# Reading a nanobody interface on an MPN domain protein

The surface this nanobody covers combines a helix near the target's N-terminus, a stretch of beta strand and the neighboring loops, with aromatic side chains lying among charged ones. The target is an MPN domain-containing protein from Coprobacillus cateniformis. Every structure and outcome here comes from computation, and none has been checked at the bench.

Target sequence: MNKLDRIKEFLINDIHLSKEAEEVVLLIGLDTQLNMTGFFEVSRGSIEESLCVPRDVFKRLLLANASAFVIAHNHPSENPEPSLEDINNARALREASEIMGIKMVDYLIAAGDNIISFKKENIF

Starting nanobody: QVQLVESGGGLVRTGGSLRLSCAASGSISGFNPIKWYRQAPGLQREWIATIVFPNSLRYASSVEGRFTGSRENEETVYLYLNNLEPEDTAVYYCEVYNVNEGARYWGQGTQVTVSS

Predicted structure:
């Protein structure tokens, strides 16, 4: 099992992200070998607080000396379909990541027992 | 390698309280989840709480509102057991998952006994 798959299983089986009653956005900092170097809750609650702006992401990644990162988001409804807002947020973060030189590896949505990968779905 | 030691168990009356602690020795980070489980006689081990430093806390519905976890630092967690009932009688275990190694470590457990 590769390290990215282990992170996905960790989010479901150990963090229980899909069981959160509120919308939660998590940030996972990674080193060059895809080892986790940081784990942060970036937002929790209403749709406005679900927005994940580059400043909030990159301040944490810089302090954690991360070389790469993953964003993970849950849908309490268990509907795995990304919203337009989710897609726009992921694309904005990816654009910022290219300027910052810290690679966005993926944006994940946890819904039920499943994880949707934006990279795998060719959303960005 | 990580070793876990639980402590703080004991005998209490119904309605009483206890504080359990779990101390990890070895190299772990705050993002390594520390979990609490319990196992009553004749039953399967039951997950009760997950604590990720500094402030990610999750509880099983069976204990929510009565049990409160805290994580003092990367190596030490507490579990406060309040309003204890005889059904809470069990051996309480902590577990840590080292995500980067893909390895789980368990303590030997601490006995909690709630008398009527």
């Amino acid at each position: 099992m590769n390290k990215l798959d282990r992170i996905k299983e960790f989010l479901i089986n150990d963090i229980h992200l899909s069981k959160e009653a509120e919308e939660v956005v998590l940030l996972i900092g990674l080193d060059t070998q895809l080892n986790m170097t940081g784990f942060f809750e970036v937002s929790r609650g209403s749709i406005e607080e679900s927005l994940c702006v580059p400043r909030d992401v990159f301040k944490r990644l810089l302090l954690a000396n991360a070389s790469a990162f993953v964003i993970a988001h849950n849908h309490p409804s268990e509907n795995p379909e990304p919203s337009l807002e989710d897609i726009n947020n992921a694309r904005a973060l990816r654009e910022a990541s290219e300027i910052m030189g810290i690679k966005m590896v993926d944006y994940l949505i946890a819904a039920g027992d499943n994880i949707i990968s934006f990279k795998k779905e060719n959303i960005f | 390698q990580v070793q876990l030691v639980e402590s703080g168990g004991g005998l209490v009356r119904t309605g009483g309280s206890l504080r359990l602690s779990c101390a990890a020795s070895g190299s772990i980070s705050g993002f390594n989840p520390i979990k609490w489980y319990r196992q009553a006689p004749g039953l399967q081990r039951e997950w009760i709480a997950t604590i990720v430093f500094p402030n990610s806390l999750r509880y099983a519905s069976s204990v929510e509102g009565r049990f409160t976890g805290s994580r003092e630092n990367e190596e030490t967690v507490y579990l406060y057991l309040n309003n204890l009932e005889p059904e809470d009688t069990a051996v309480y275990y902590c577990e840590v998952y080292n995500v980067n190694e893909g390895a789980r470590y368990w303590g030997q457990g601490t006995q909690v006994t709630v008398s009527s």

Numbering is sequential along each chain, with no antibody scheme. Substitutions are always in the binder, and each design is compared with the parent, the best sequence so far.

## p.Arg58Tyr

Is p.Arg58Tyr likely to gain or lose affinity for the target? Likely neither. In CDR2, Arg58 forms a salt bridge with target Glu20 and lies against His16 and Lys19. Tyrosine gives up Lys19 but keeps His16 and hydrogen-bonds to Glu20, which may compensate for the lost charge pair. The parent stays.

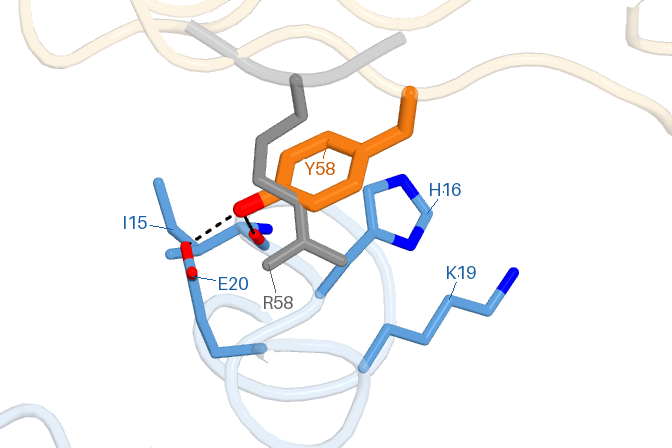
The p.Arg58Tyr site, with the old side chain in gray, the new one in orange, and target His16, Lys19 and Glu20 in blue. Throughout, dashed lines are the polar contacts of just the one model drawn; the text goes by what most predictions agree on, which may be fewer bonds.

## p.Val99Tyr and p.Asn100Tyr

If we make p.Val99Tyr and p.Asn100Tyr, do we lose affinity? Yes, predicted affinity falls sharply. Both CDR3 residues originally hydrogen-bond through their backbones to target Arg6. Val99 also rests on target Phe10 and Met36, while Asn100 bonds to that methionine's backbone. The variant has no reliable pose; two large rings may simply not fit here.

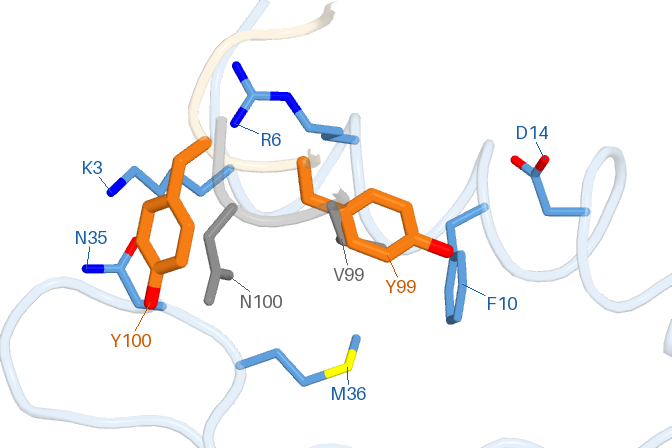
Here p.Val99Tyr and p.Asn100Tyr are overlaid on the parent's pose, near target Arg6, Phe10, Asn35 and Met36.

## p.Phe31Leu and p.Val52Phe

With p.Phe31Leu and p.Val52Phe, would the complex be more or less stable? Less stable, the model predicts. Phe31 in CDR1 lies along the target from Met36 to Phe39, whereas leucine finds no lasting contact. In CDR2, Phe52 keeps valine's contact with target Phe39 and adds Ile15. The pose shifts, bringing binder Arg58 near the like-charged target Arg44, so several things could contribute.

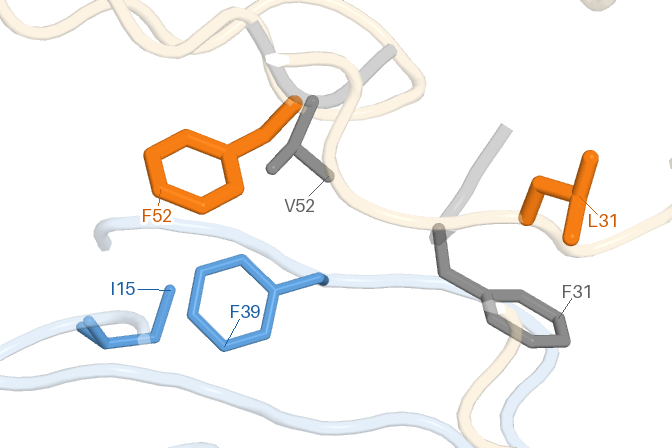
The p.Phe31Leu and p.Val52Phe sites by target Ile15 and Phe39, with the old binder superposed on the new pose.

## p.Ser29Ile

Should we expect p.Ser29Ile to raise or lower affinity? It is predicted to raise it. Neither residue at this CDR1 position holds a steady contact, so the effect appears indirect. The pose shifts: binder Phe31 trades its packing on target Met36, Thr37 and Phe39 for Phe40 and Leu63, and gains a backbone hydrogen bond with Phe39. This design becomes the parent.

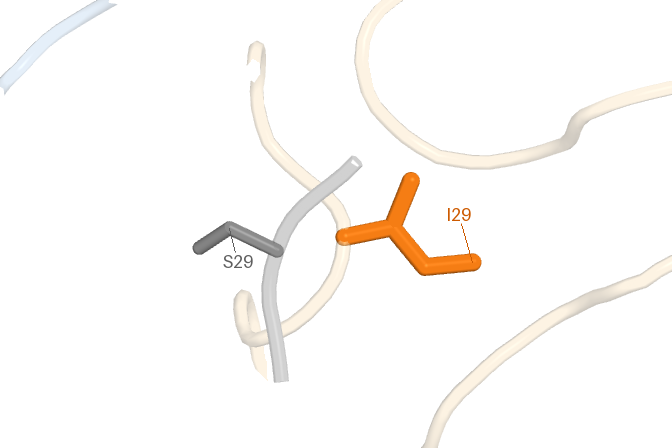
The p.Ser29Ile site, with no target residue near enough to draw.

## p.Phe31Trp, p.Phe53Tyr and p.Asn100Tyr

Do p.Phe31Trp, p.Phe53Tyr and p.Asn100Tyr cost us affinity? Yes, a great deal in the prediction. Trp31 keeps the old contacts, but Tyr53 in CDR2 loses target Leu63, and Tyr100 loses both packing and hydrogen bonding with target Met36. Binder Val99 also leaves the helix residues Ile7 and Phe10. A disturbed CDR3 is plausible, though no substitution is isolated.

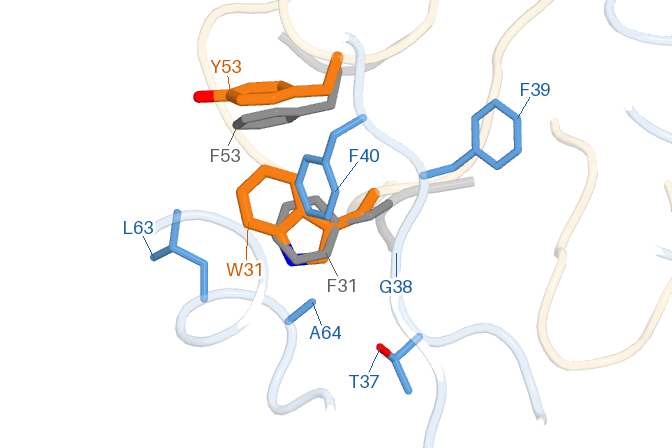
A view of p.Phe31Trp and p.Phe53Tyr with target Phe39, Phe40, Leu63 and Ala64.

## p.Phe53Trp, p.Tyr97Gly and p.Arg104Met

If p.Phe53Trp, p.Tyr97Gly and p.Arg104Met went in, how would stability change? The modelled complex is far less stable and cannot be placed with confidence. In the parent, Phe53 sits on target Phe40 and Leu63, while CDR3 residues Tyr97 and Arg104 meet target Phe10 and Asp14, respectively. Glycine has no side chain to pack, and methionine cannot form arginine's salt bridge.

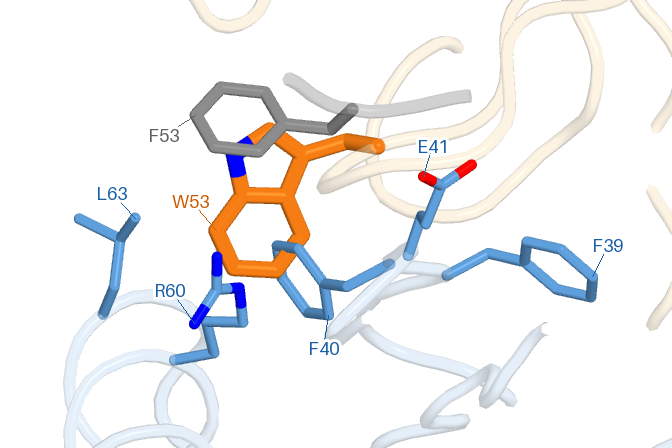
An overlay of p.Phe53Trp on the parent's pose, near target Phe40, Glu41 and Leu63.

## p.Phe53Gly and p.Ala103Val

Is a design with p.Phe53Gly and p.Ala103Val likely to gain or lose affinity? Likely to lose a lot. Gly53 gives up the packing on target Phe40 and Leu63 and the backbone bond with Glu41. Binder Phe31 also slips back toward target Met36 and Thr37. Position 103 in CDR3 makes no steady contact either way, making the missing ring the likelier cause.

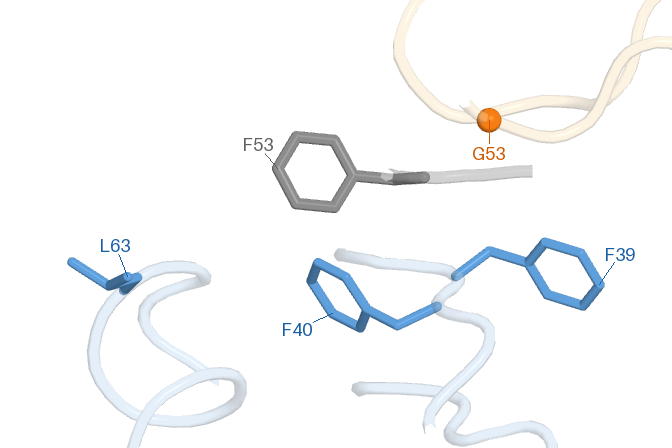
The p.Phe53Gly site beside target Phe39, Phe40 and Leu63.

## p.Asn32Tyr and p.Glu95Arg

If we make p.Asn32Tyr and p.Glu95Arg, does affinity fall? No, it is predicted to rise. Asn32 in CDR1 only grazes target Met36; tyrosine bonds to its backbone and lies against it and Thr37. In CDR3, Glu95 sits near the equally negative target Asp14, and arginine turns that repulsion into a salt bridge. Either could help, despite binder Val99 losing its bond to target Arg6. Both are carried forward.

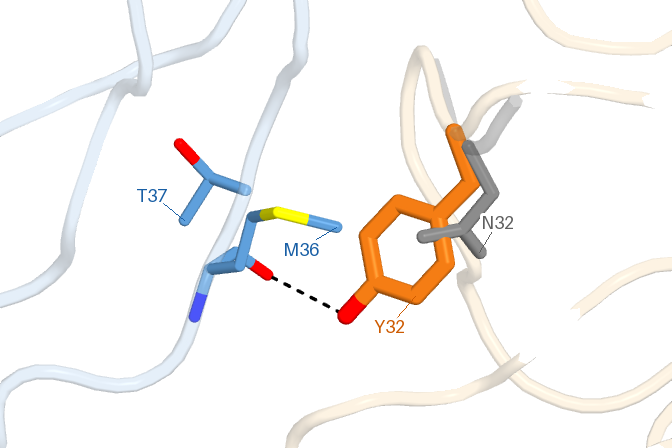
A close-up of p.Asn32Tyr with target Met36 and Thr37.

## p.Asn55Thr, p.Tyr97Phe and p.Asn98Asp

Would p.Asn55Thr, p.Tyr97Phe and p.Asn98Asp make the complex more or less stable? About equally stable, by the model. Phe97 keeps the contact with target Phe10. Thr55 in CDR2 merely brushes target Glu41, and position 98 in CDR3 stays out of steady contact. Binder Tyr32 loses target Thr37, but little else changes, and the parent is retained.

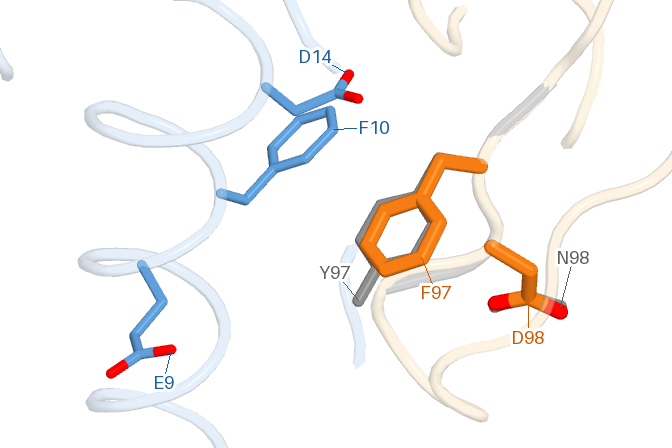
The p.Tyr97Phe and p.Asn98Asp sites with target Glu9, Phe10 and Asp14.

## p.Tyr97Phe

Is p.Tyr97Phe alone likely to gain or lose affinity? Affinity probably holds. Both rings rest on target Phe10, suggesting that tyrosine's hydroxyl adds little. The parent keeps Tyr97.

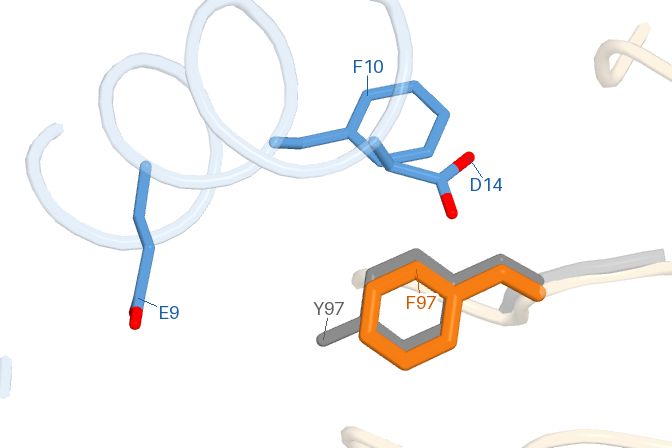
The single substitution p.Tyr97Phe near target Glu9, Phe10 and Asp14.

## p.Phe31Leu and p.Arg95Tyr

Do we lose affinity with p.Phe31Leu and p.Arg95Tyr? Yes, computed affinity drops. Leu31 still reaches target Phe40, Leu63 and Ala64 and bonds to the Phe39 backbone, but loses the backbone bond with Thr37. Tyr95 offers target Asp14 a neutral hydrogen bond in place of a salt bridge. Either loss could matter.

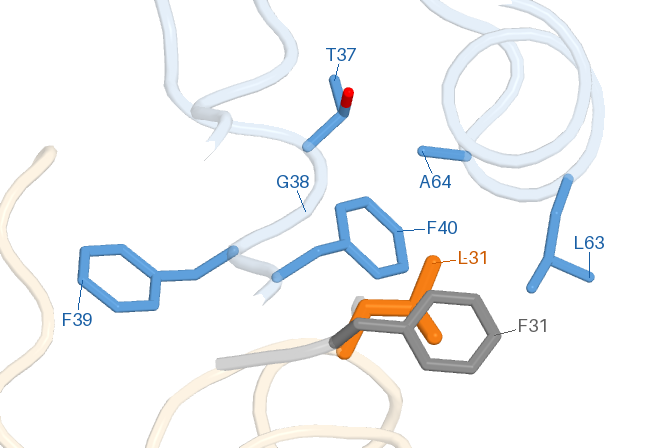
The p.Phe31Leu site among target Thr37, Phe39, Phe40, Leu63 and Ala64.

## p.Asn55Phe and p.Tyr97Trp

With p.Asn55Phe and p.Tyr97Trp, is the complex more or less stable? It is predicted to be much less stable. Phe55, like asparagine, has no steady partner. Trp97 keeps target Phe10 and adds Glu9 and Asp14, while binder Tyr32 loses target Thr37. These contacts do not readily explain so large a fall, although a bulky ring beside two carboxylates may be costly.

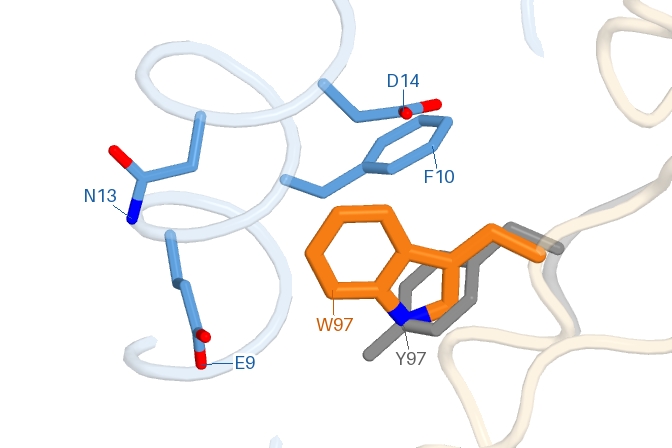
A view of p.Tyr97Trp with target Glu9, Phe10, Asn13 and Asp14.

## p.Pro33Leu, p.Leu57Arg and p.Arg95Lys

Are p.Pro33Leu, p.Leu57Arg and p.Arg95Lys likely to add or remove affinity? Likely to remove much of it, and no dependable pose emerges. Pro33 in CDR1 normally nestles against target Phe10, Ile15 and Phe39, where leucine may be too large. Leu57 in CDR2 bonds through its backbone to target Arg44, so arginine could bring repulsion. Lys95 at least preserves the charge that pairs with target Asp14.

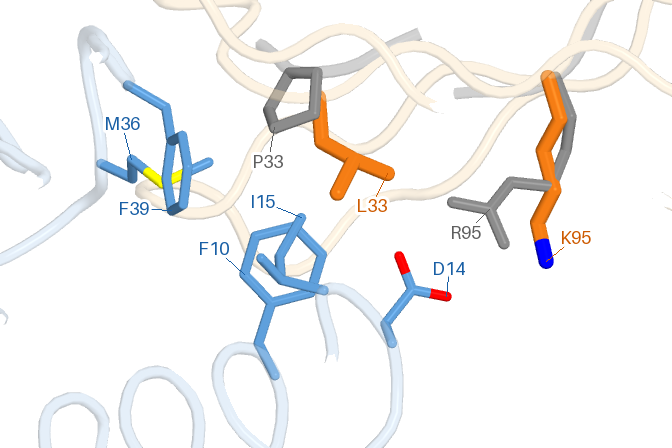
Here p.Pro33Leu and p.Arg95Lys are superposed on the parent's pose, by target Phe10, Asp14, Ile15 and Phe39.

## p.Leu57Thr and p.Arg95Glu

If we make p.Leu57Thr and p.Arg95Glu, do we lose affinity? Yes, the prediction is weaker binding. Thr57 loses leucine's packing on target Glu20 and its backbone bond to Arg44. Glu95 again puts a negative charge beside target Asp14. A new hydrogen bond from binder Ser56 to target Glu41 apparently cannot offset these changes.

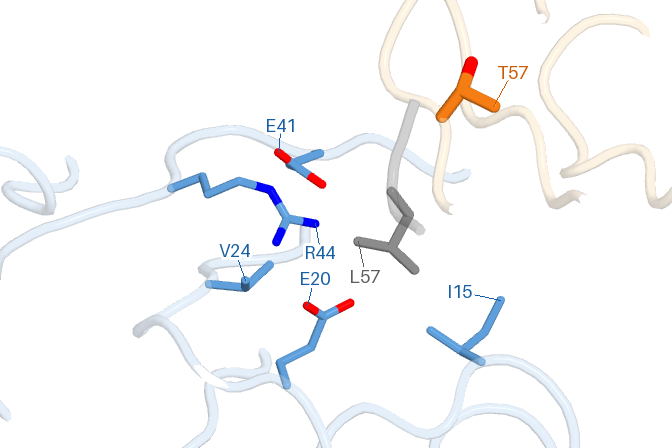
The p.Leu57Thr site near target Glu20, Glu41 and Arg44.

## p.Pro33Met and p.Arg58Gly

Would p.Pro33Met and p.Arg58Gly leave the complex more or less stable? Far less stable in the model, with no trustworthy pose. Methionine puts a long, flexible chain where compact proline meets target Phe10, Ile15 and Phe39. Glycine removes the side chain that binds target Glu20 and the Ile15 backbone. Their effects cannot be separated.

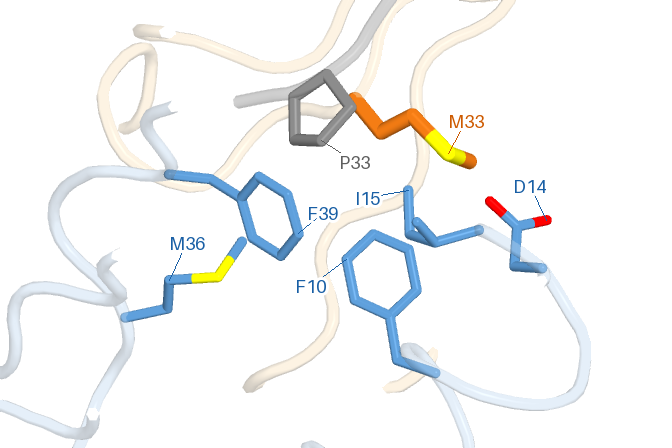
An overlay of p.Pro33Met on the parent's pose, with target Phe10, Ile15 and Phe39.

## p.Phe31Tyr, p.Tyr32Thr and p.Tyr97Thr

Is a design with p.Phe31Tyr, p.Tyr32Thr and p.Tyr97Thr likely to gain or lose affinity? Likely to gain. Tyr31 retains only target Phe40 and Thr32 has no lasting contact, but CDR1 engages differently: binder Ile29 now lies on target Met36 and Thr37, and binder Gly30 pairs with the Thr37 backbone. Thr97 keeps target Phe10 and adds a hydrogen bond to Asp14. The gain may come from either loop, and all three substitutions enter the parent.

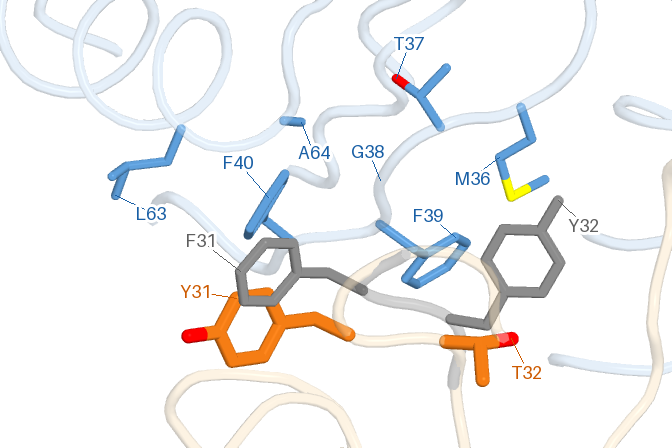
The p.Phe31Tyr and p.Tyr32Thr sites along target Met36, Thr37, Phe39 and Phe40.

## p.Tyr31Gly, p.Pro33Ile and p.Pro54Arg

Do p.Tyr31Gly, p.Pro33Ile and p.Pro54Arg cost affinity? Yes, the predicted loss is large, and the pose is unresolved. They remove the ring on target Phe40, put a branched side chain by Phe10, Ile15 and Phe39, and replace the CDR2 proline resting on target Glu41. Losing two prolines and adding a glycine could also loosen both loops.

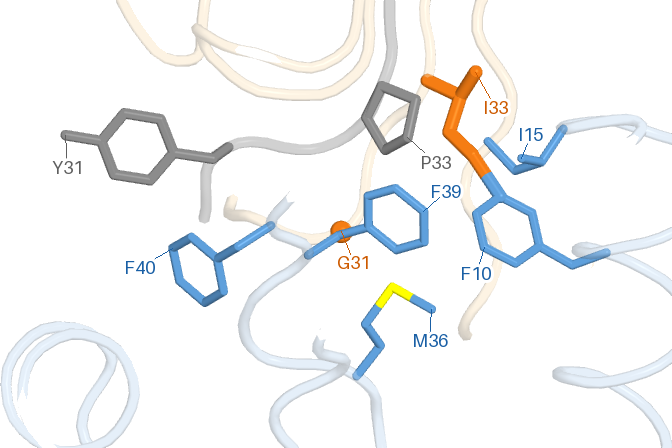
A close-up of p.Pro33Ile and p.Tyr31Gly with target Phe10, Ile15, Phe39 and Phe40.

## p.Tyr31Gly, p.Arg58Lys and p.Arg104Ala

If p.Tyr31Gly, p.Arg58Lys and p.Arg104Ala went in, would the complex be more or less stable? Much less stable, as modelled. Gly31 loses target Phe40 and only skims Phe39. Lys58 keeps the salt bridge to target Glu20, but loses the Ile15 bond and sits near the positive Arg44. Ala104 gives up a salt bridge to target Asp14. Binder Gly30 and Phe53 also lose backbone bonds to the target strand, so the damage looks widespread.

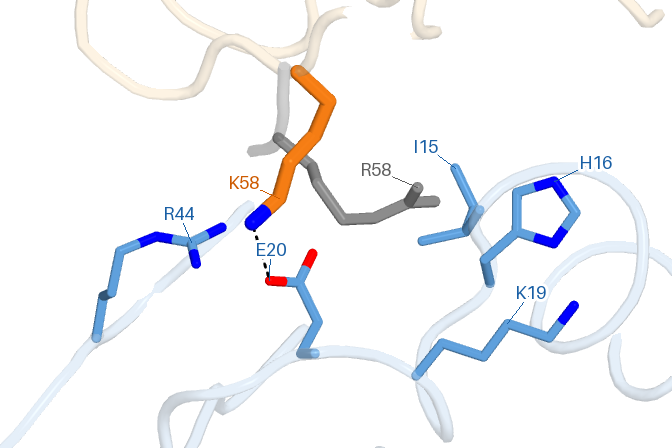
The p.Arg58Lys site with target Ile15, Glu20 and Arg44.

## What this target wants

The best design carries p.Ser29Ile, p.Phe31Tyr, p.Asn32Thr, p.Glu95Arg and p.Tyr97Thr relative to the start. It is predicted to bind far better, with a confidently modelled interface.

Final nanobody: QVQLVESGGGLVRTGGSLRLSCAASGSIIGYTPIKWYRQAPGLQREWIATIVFPNSLRYASSVEGRFTGSRENEETVYLYLNNLEPEDTAVYYCRVTNVNEGARYWGQGTQVTVSS

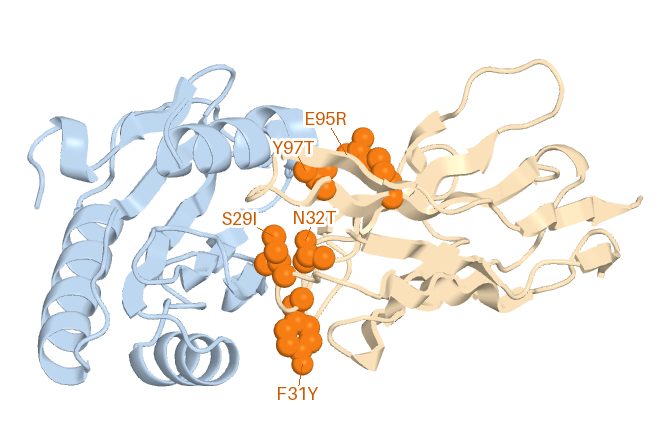
The final complex, with the target in pale blue, the binder in pale orange and side chains that differ from the start as orange spheres.

The predictions favor positive charges and hydrogen-bond donors around target Asp14, supplied by binder Lys35, Arg95, Arg104 and Thr97. Target Glu20 accepts arginine or tyrosine at binder position 58 about equally well.

Along the target strand, they favor backbone pairing through binder Gly30 and Phe53, aromatic rings at binder positions 31 and 53 against target Phe40, and Ile29 over target Met36 and Thr37. Around target Phe10, the favored binder residues are compact: Pro33, Thr97 and Val99, with Asn100 bonding nearby to target Arg6 and Met36. Binder Leu57 holds the edge by target Glu20 and Arg44.

The models argue against an acid at binder position 95, replacing Pro33, stripping side chains from 31, 53, 58 or 104, and adding bulk at 97, 99 or 100. These warnings come from combined substitutions, so each is an inference about its own position.